# Substitutions in a minibinder against a peptidase M15A domain protein

The target was a bacterial peptidase M15A C-terminal domain-containing protein.

Target sequence: MITVNDYFMGRREQHPLALTPDIERRAERTVSVVNALLAKAMADGIHPVRNPNTGSAVSSGWRPPAINAATSGAAVNSRHMTGEAVDLYDPDGDIDDWLLSPNGQAALASVGLWMEHPSATKGWAHLQTVPPRSRNRVFYP

Starting binder: LQEMLRPDAELLERMERELRALAGSQDPEALADLSERSREVIIRYYPYIGDNDAAYVRYQQFRPLRRKVKRALAEARRAEAARQ

Predicted complex (target, then binder):
């Protein structure tokens, strides 16, 4: 399970002028929905792994503008900036593999999450609460 | 890294043979050991997968094996629980 503090990664304190009430509200929803998904993953034997660099299962949560601009490969209007996306630490690929399974796809649909295809997420799983432009459950950036 | 790439080709085939032998036995302890060993191989390649194509290829070769092992392990654990 992840917390709202895990999602923000101390970045609220570092970038207070970038934080809005809407971002906080979206982040709380993102954490809630992702934890609902993770409960289903754990029922299938998939357990989140702590990222030693971030101290939680979150590899990247909210990205204020300065952090997003410094992140290699990040979109200019990333859903991480709005509090609507999370990257989960996935060094063995177990989360992405489960997400692509029939049970994982059903779980994503039931909780309202979309995932980036694992070919673009080497070592993490990207999840977001907003559908991509394609509206596909699995999308390419 | 090259020292890992050379022996791990044979390791993949050996682990696949182990899985085929274990799937019929439904031995959760042996499957759990195979699961951890397959994970250890994947984790060895993880630091290199962003910058080394051969490491990424090897990382991706072991992931299907691990998926099958985890499925077999889950099935074996369910069967053991049902006998209780």

Every structure and binding effect described here was predicted by computation, not measured.

## Helix 2 and the target's loop around P91

The first variant was I43L + Y46F + R63I. In the starting binder, I43 lay against the target's P91 and D92, and Y46 against its Y89, P91 and G123. From helix 3, R63 touched the target's G93, hydrogen-bonded to its backbone and formed a salt bridge with its D97. Predicted binding was reduced, and the binder could not be placed reliably. With three simultaneous changes, none could be singled out, and the starting design remained the reference.

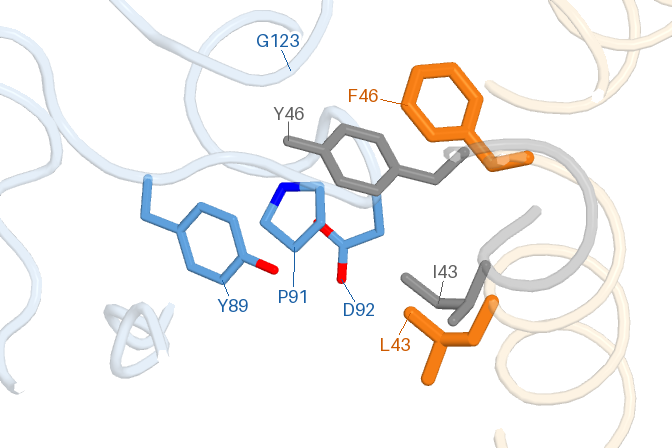
Y46F and I43L laid onto the reference pose, with old side chains in gray, new ones in orange and the target's Y89, P91, D92 and G123 in blue. Dashes in these pictures mark polar contacts in a single prediction; the text counts only contacts that most of the models share.

Y46I alone exchanged the ring that met the target's Y89, P91 and G123 for a branched aliphatic group. This was predicted to impair binding, and left the complex poorly defined. Isoleucine is hydrophobic, but probably lacked the reach and flat face needed to cover this patch.

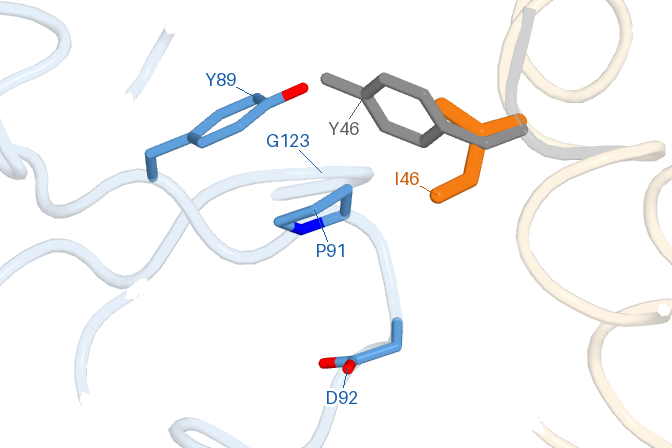
Y46I superimposed on the reference pose, beside the target's Y89, P91, D92 and G123.

Y46D put a carboxylate in place of the same ring. Predicted affinity was again lower, with no dependable arrangement of the two chains. Aspartate presumably gave up the ring's packing while bringing negative charge toward an already acidic loop.

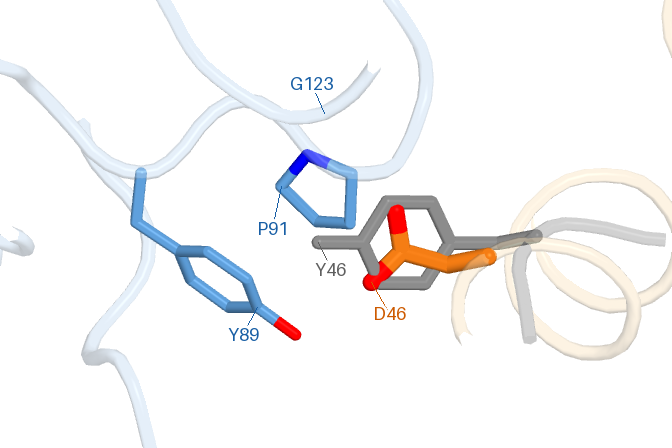
Y46D with the target's Y89, P91 and G123.

I42V + I49L + Y56E altered three packing residues: I42 had rested on the target's D92, and I49 and Y56 on its K122. The combination reduced predicted binding, and its contacts were too uncertain to read. A glutamate can pair with a lysine in principle, but any such benefit apparently failed to offset the other effects of these substitutions.

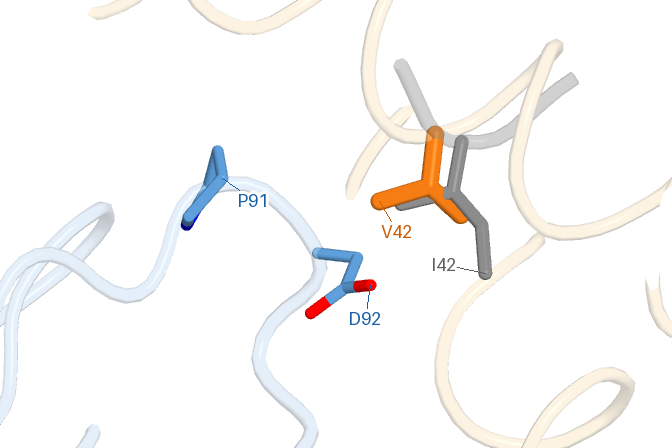
I42V near the target's P91 and D92.

Next, I43L was tried by itself, moving the branch point of the side chain that lay on the target's P91 and D92. Predicted binding improved, and this variant became the reference. Leucine touched the same two residues, so the contacts did not explain the gain, although its shape may have fitted the loop more comfortably. The first variant had therefore contained a substitution that was favorable on its own.

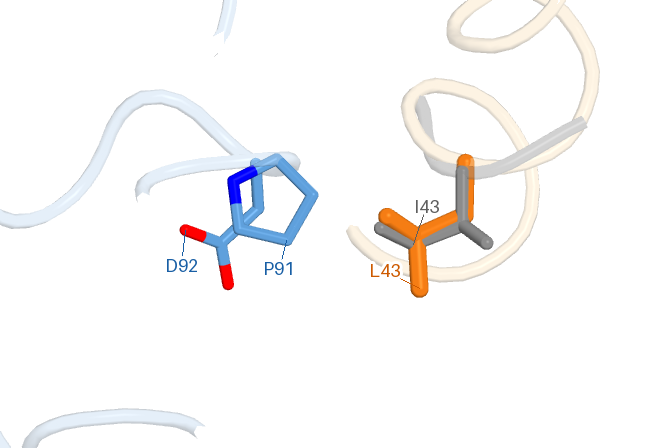
I43L against the target's P91 and D92.

## The target's acidic stretch and K122

R63Q removed the charge from the binder residue that paired with the target's D97 and both touched and hydrogen-bonded to its G93. Predicted affinity was about the same, and the reference kept R63. The glutamine found a hydrogen bond to the backbone of the target's D92. Elsewhere, binder K70 picked up a salt bridge to target D97, while binder I49 lost contact with target K122. The new polar interactions may have compensated for those lost.

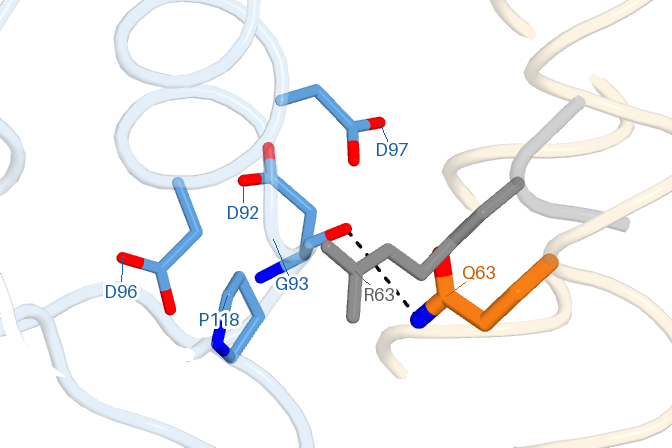
R63Q among the target's D92, G93, D96, D97 and P118.

L43D replaced the newly adopted leucine, which sat on the target's P91 and D92, with an acid of similar shape. Predicted binding fell sharply, and no convincing complex emerged. The likely cost was twofold: a nonpolar partner for the proline was lost, and a negative charge was placed beside the target's aspartate.

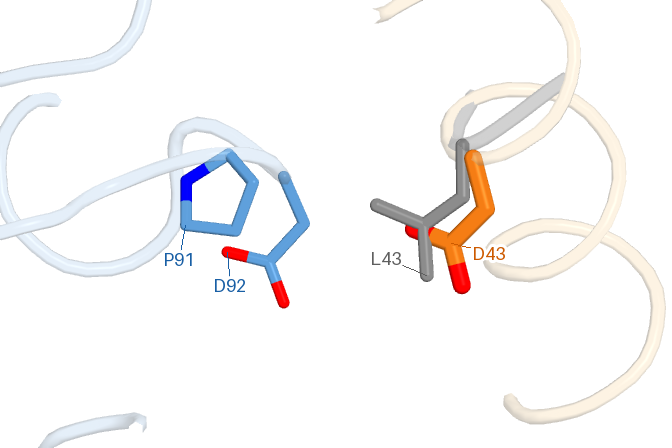
L43D overlaid on the reference pose, with the target's P91 and D92.

I49V trimmed a single carbon from a side chain in contact with the target's K122. Predicted affinity was much lower, and the binder's position became uncertain. Lysine offers a long aliphatic stem for packing, and valine may have been too short to reach it. That explanation was incomplete at best, since the R63Q variant had lost the same contact with little consequence.

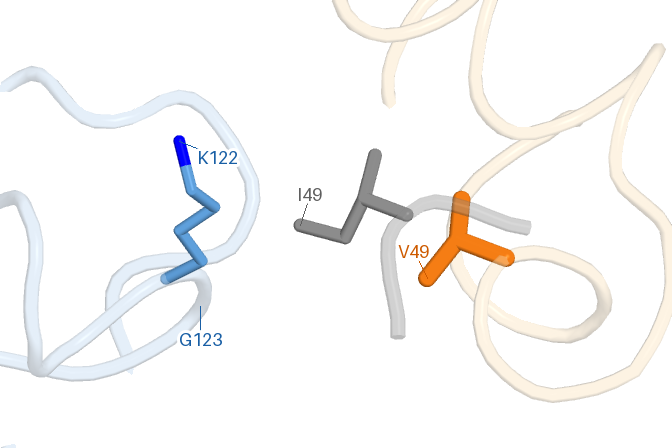
I49V beside the target's K122 and G123.

## Both helices around the target's P91 and D92

A54S + Y56A + Y59W fell entirely within helix 3. A54 had no consistent partner, Y56 leaned on the target's K122, and Y59 hydrogen-bonded to the backbone of the target's P91. Together they were predicted to impair binding severely, leaving no trustworthy model of the interface. Removal of the Y56 ring was one plausible cause, but this variant could not separate it from the other changes.

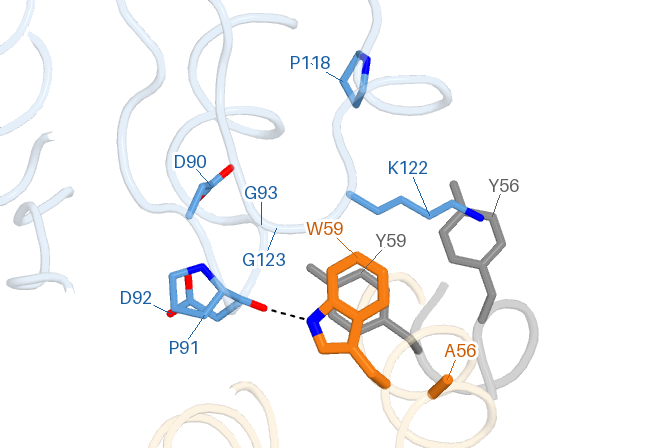
Y59W and Y56A with the target's D90 to G93, P118, K122 and G123.

R39F substituted an aromatic ring for the helix 2 arginine that formed a salt bridge with the target's D92. The result was a large reduction in predicted binding, without a well-defined binding mode. Phenylalanine offers a carboxylate neither positive charge nor conventional hydrogen bonds, so that aspartate was probably left without a suitable partner.

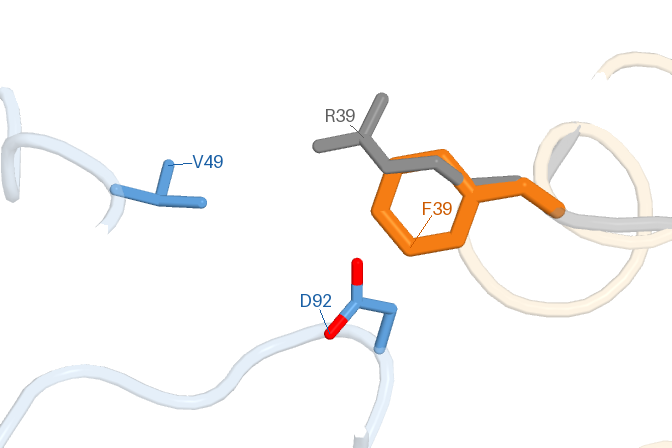
R39F placed on the reference pose, near the target's V49 and D92.

Y59W alone enlarged the ring that donated a hydrogen bond to the backbone of the target's P91. Predicted affinity was higher, and Y59W joined I43L in the reference. Tryptophan kept the hydrogen bond, which its indole NH can supply, and also pressed against the target's P91, G93 and G123. Glycines leave the backbone accessible to a broad ring, and this added packing probably accounted for the gain. The earlier triple's loss thus seemed to involve A54S, Y56A or an interaction among the three changes.

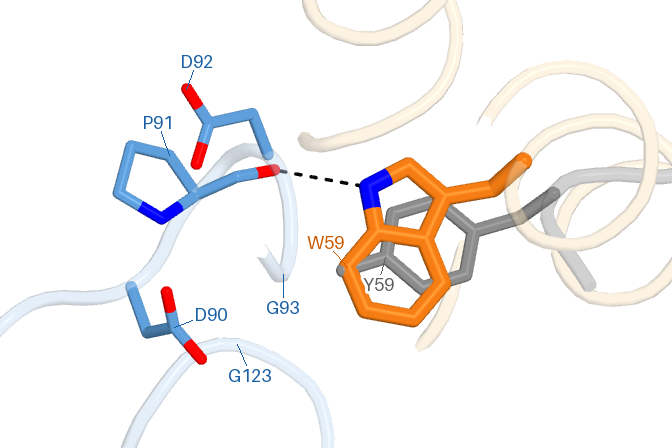
Y59W with the target's D90, P91, D92, G93 and G123.

Y46F removed only the hydroxyl from the ring covering the target's Y89, P91 and G123. It was predicted to improve binding and was carried forward with I43L and Y59W. Phenylalanine retained the same partners. Taken with the isoleucine and aspartate variants, this suggested that the aromatic ring was what mattered here. The hydroxyl may have been costly to strip of water, though the contacts themselves gave no reason for the improvement.

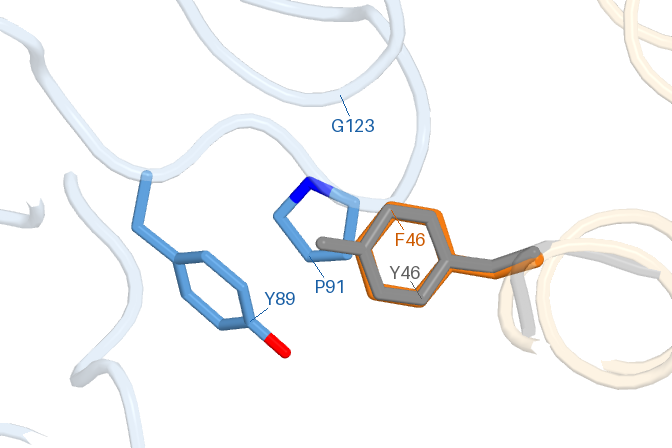
Y46F against the target's Y89, P91 and G123.

## Charged residues facing the target's D92, D94 and D97

R39K preserved the positive charge of the arginine paired with the target's D92. Predicted binding was greatly reduced. The lysine only grazed that aspartate, and the salt bridge was gone. Charge alone was apparently insufficient: arginine reaches farther, and its flat guanidinium group can engage both oxygens of a carboxylate.

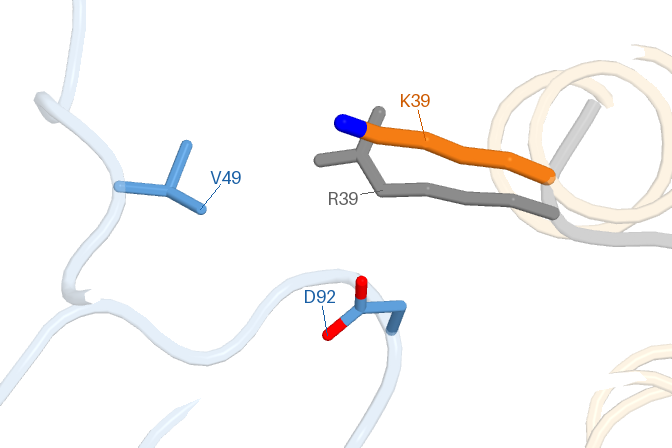
R39K near the target's V49 and D92.

R39N + R66Y + R67W replaced three arginines, which had formed salt bridges with the target's D92, D94 and D97, respectively; R67 had also packed against its partner. Predicted affinity dropped steeply, and the chains had no reliable docking geometry. Losing so much charge opposite an acidic surface was a likely cause. However, single changes at binder position 39 had already done comparable damage, so little could be concluded about positions 66 and 67.

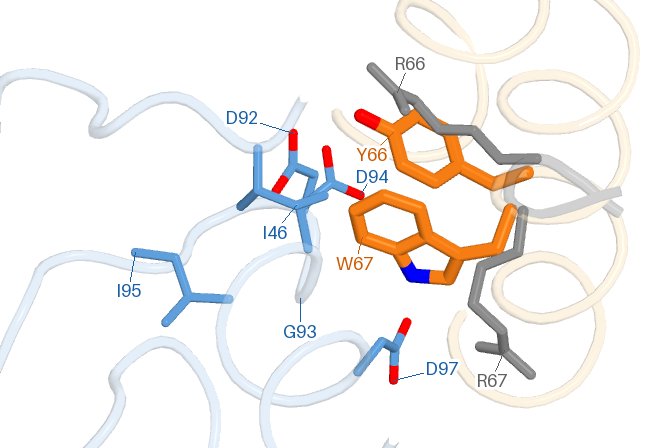
R67W and R66Y laid onto the reference pose, with the target's I46, D92 to I95 and D97.

In R39K + Y56Q + R67H, the original residues had engaged the target's D92, K122 and D97, in that order. This variant was predicted to bind far more weakly than the reference, and its interface could not be assigned with confidence. R39K might have sufficed for the loss, leaving the effects of the glutamine and histidine unresolved.

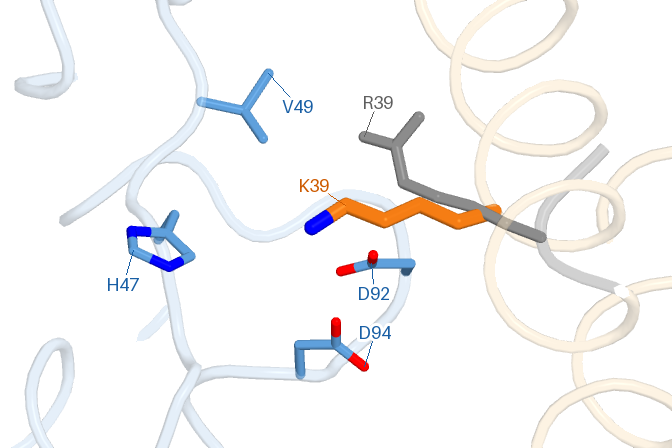
R39K with the target's H47, V49, D92 and D94.

## The rim of the interface and beyond

P28V + D33R + K70Q changed two helix 2 residues that made no regular contact with the target, along with a helix 3 lysine that bridged to the target's D94. Predicted binding was improved, and all three substitutions entered the reference. Q70 merely brushed the target's I46 and D94. The target's G93 also lost its packing with binder W59 and its backbone hydrogen bond with binder R63, so the contacts did not account for the gain. Replacing the proline might have altered the helix favorably, or D33R might have improved long-range attraction to the acidic site, but none of the three was tested alone.

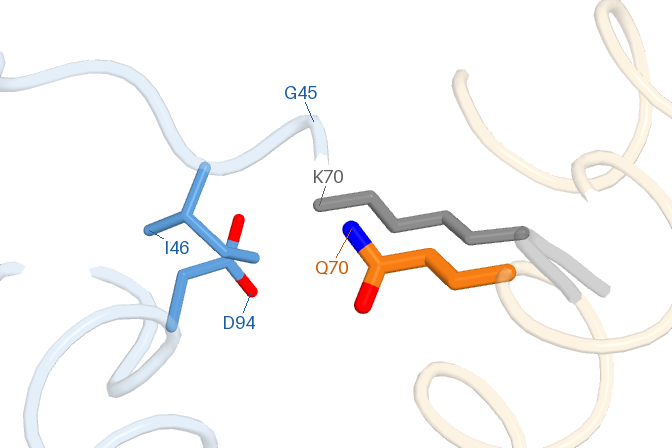
K70Q beside the target's G45, I46 and D94.

S35V introduced a branched, nonpolar side chain at a helix 2 position with no persistent target contact. It was predicted to impair binding strongly, and the binder no longer had a clear placement. No lost contact at this position explained the result. Valine is a relatively poor helix former, and one turn from the binder's R39 it might have disturbed how that arginine was presented.

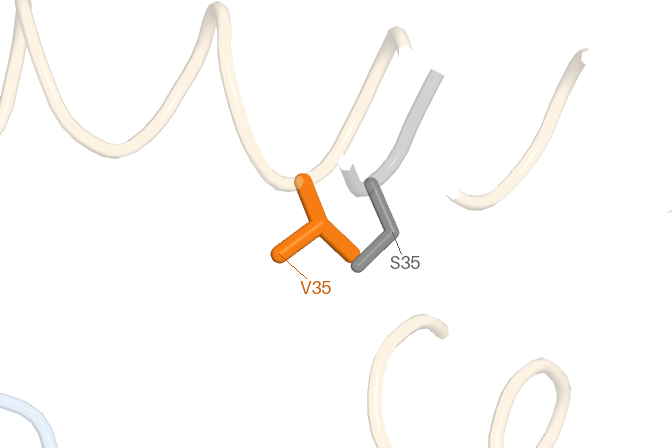
S35V, with no target residue near enough to be drawn.

Q60E turned an amide into an acid at a helix 3 position that likewise lacked a stable partner on the target. Predicted affinity was far lower, with no credible bound arrangement, and the reference stayed as it was. Direct contacts again offered no explanation. Because the two side chains are nearly the same size, repulsion from the target's aspartates, or competition for the binder's nearby arginines, seemed more likely than a clash.

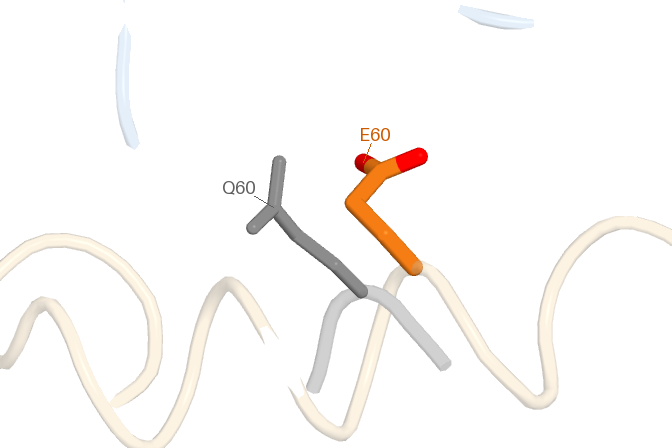
Q60E superimposed on the reference pose, with no target residue close enough to show.

## The interface as a whole

The best design carried P28V + D33R + I43L + Y46F + Y59W + K70Q. Its predicted binding was much improved over the start, and its interface was modelled with confidence.

Final binder: LQEMLRPDAELLERMERELRALAGSQDVEALARLSERSREVILRYFPYIGDNDAAYVRWQQFRPLRRKVQRALAEARRAEAARQ

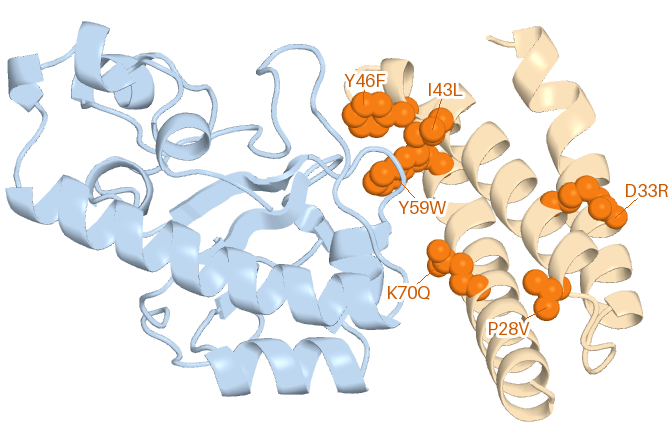
The final complex, with the target in pale blue, the binder in pale orange and side chains that differ from the start as orange spheres.

The predictions favored a closely fitted nonpolar center around the target's P91. On the binder, that meant leucine at 43, phenylalanine at 46, and tryptophan at 59, where one side chain supplied both broad packing and a backbone hydrogen bond. Flanking these, I42 covered the target's D92, while I49 and Y56 lay against its K122. Isoleucine was strongly preferred to valine at 49, whereas positions 42 and 56 were changed only in combinations.

Around that center, the predictions favored positive charge facing the target's aspartates. The clearest requirement was arginine at binder position 39, opposite the target's D92, where even lysine did not serve. Binder R66 paired with target D94, and binder R63 and R67 with target D97, but not every salt bridge was needed: glutamine was tolerated at 63 and, alongside two other changes, at 70. The substitutions to avoid, by these predictions, were those that replaced the binder's R39, removed the ring at 46, shortened I49, put valine at 35, or added an acid at 43, 46 or 60.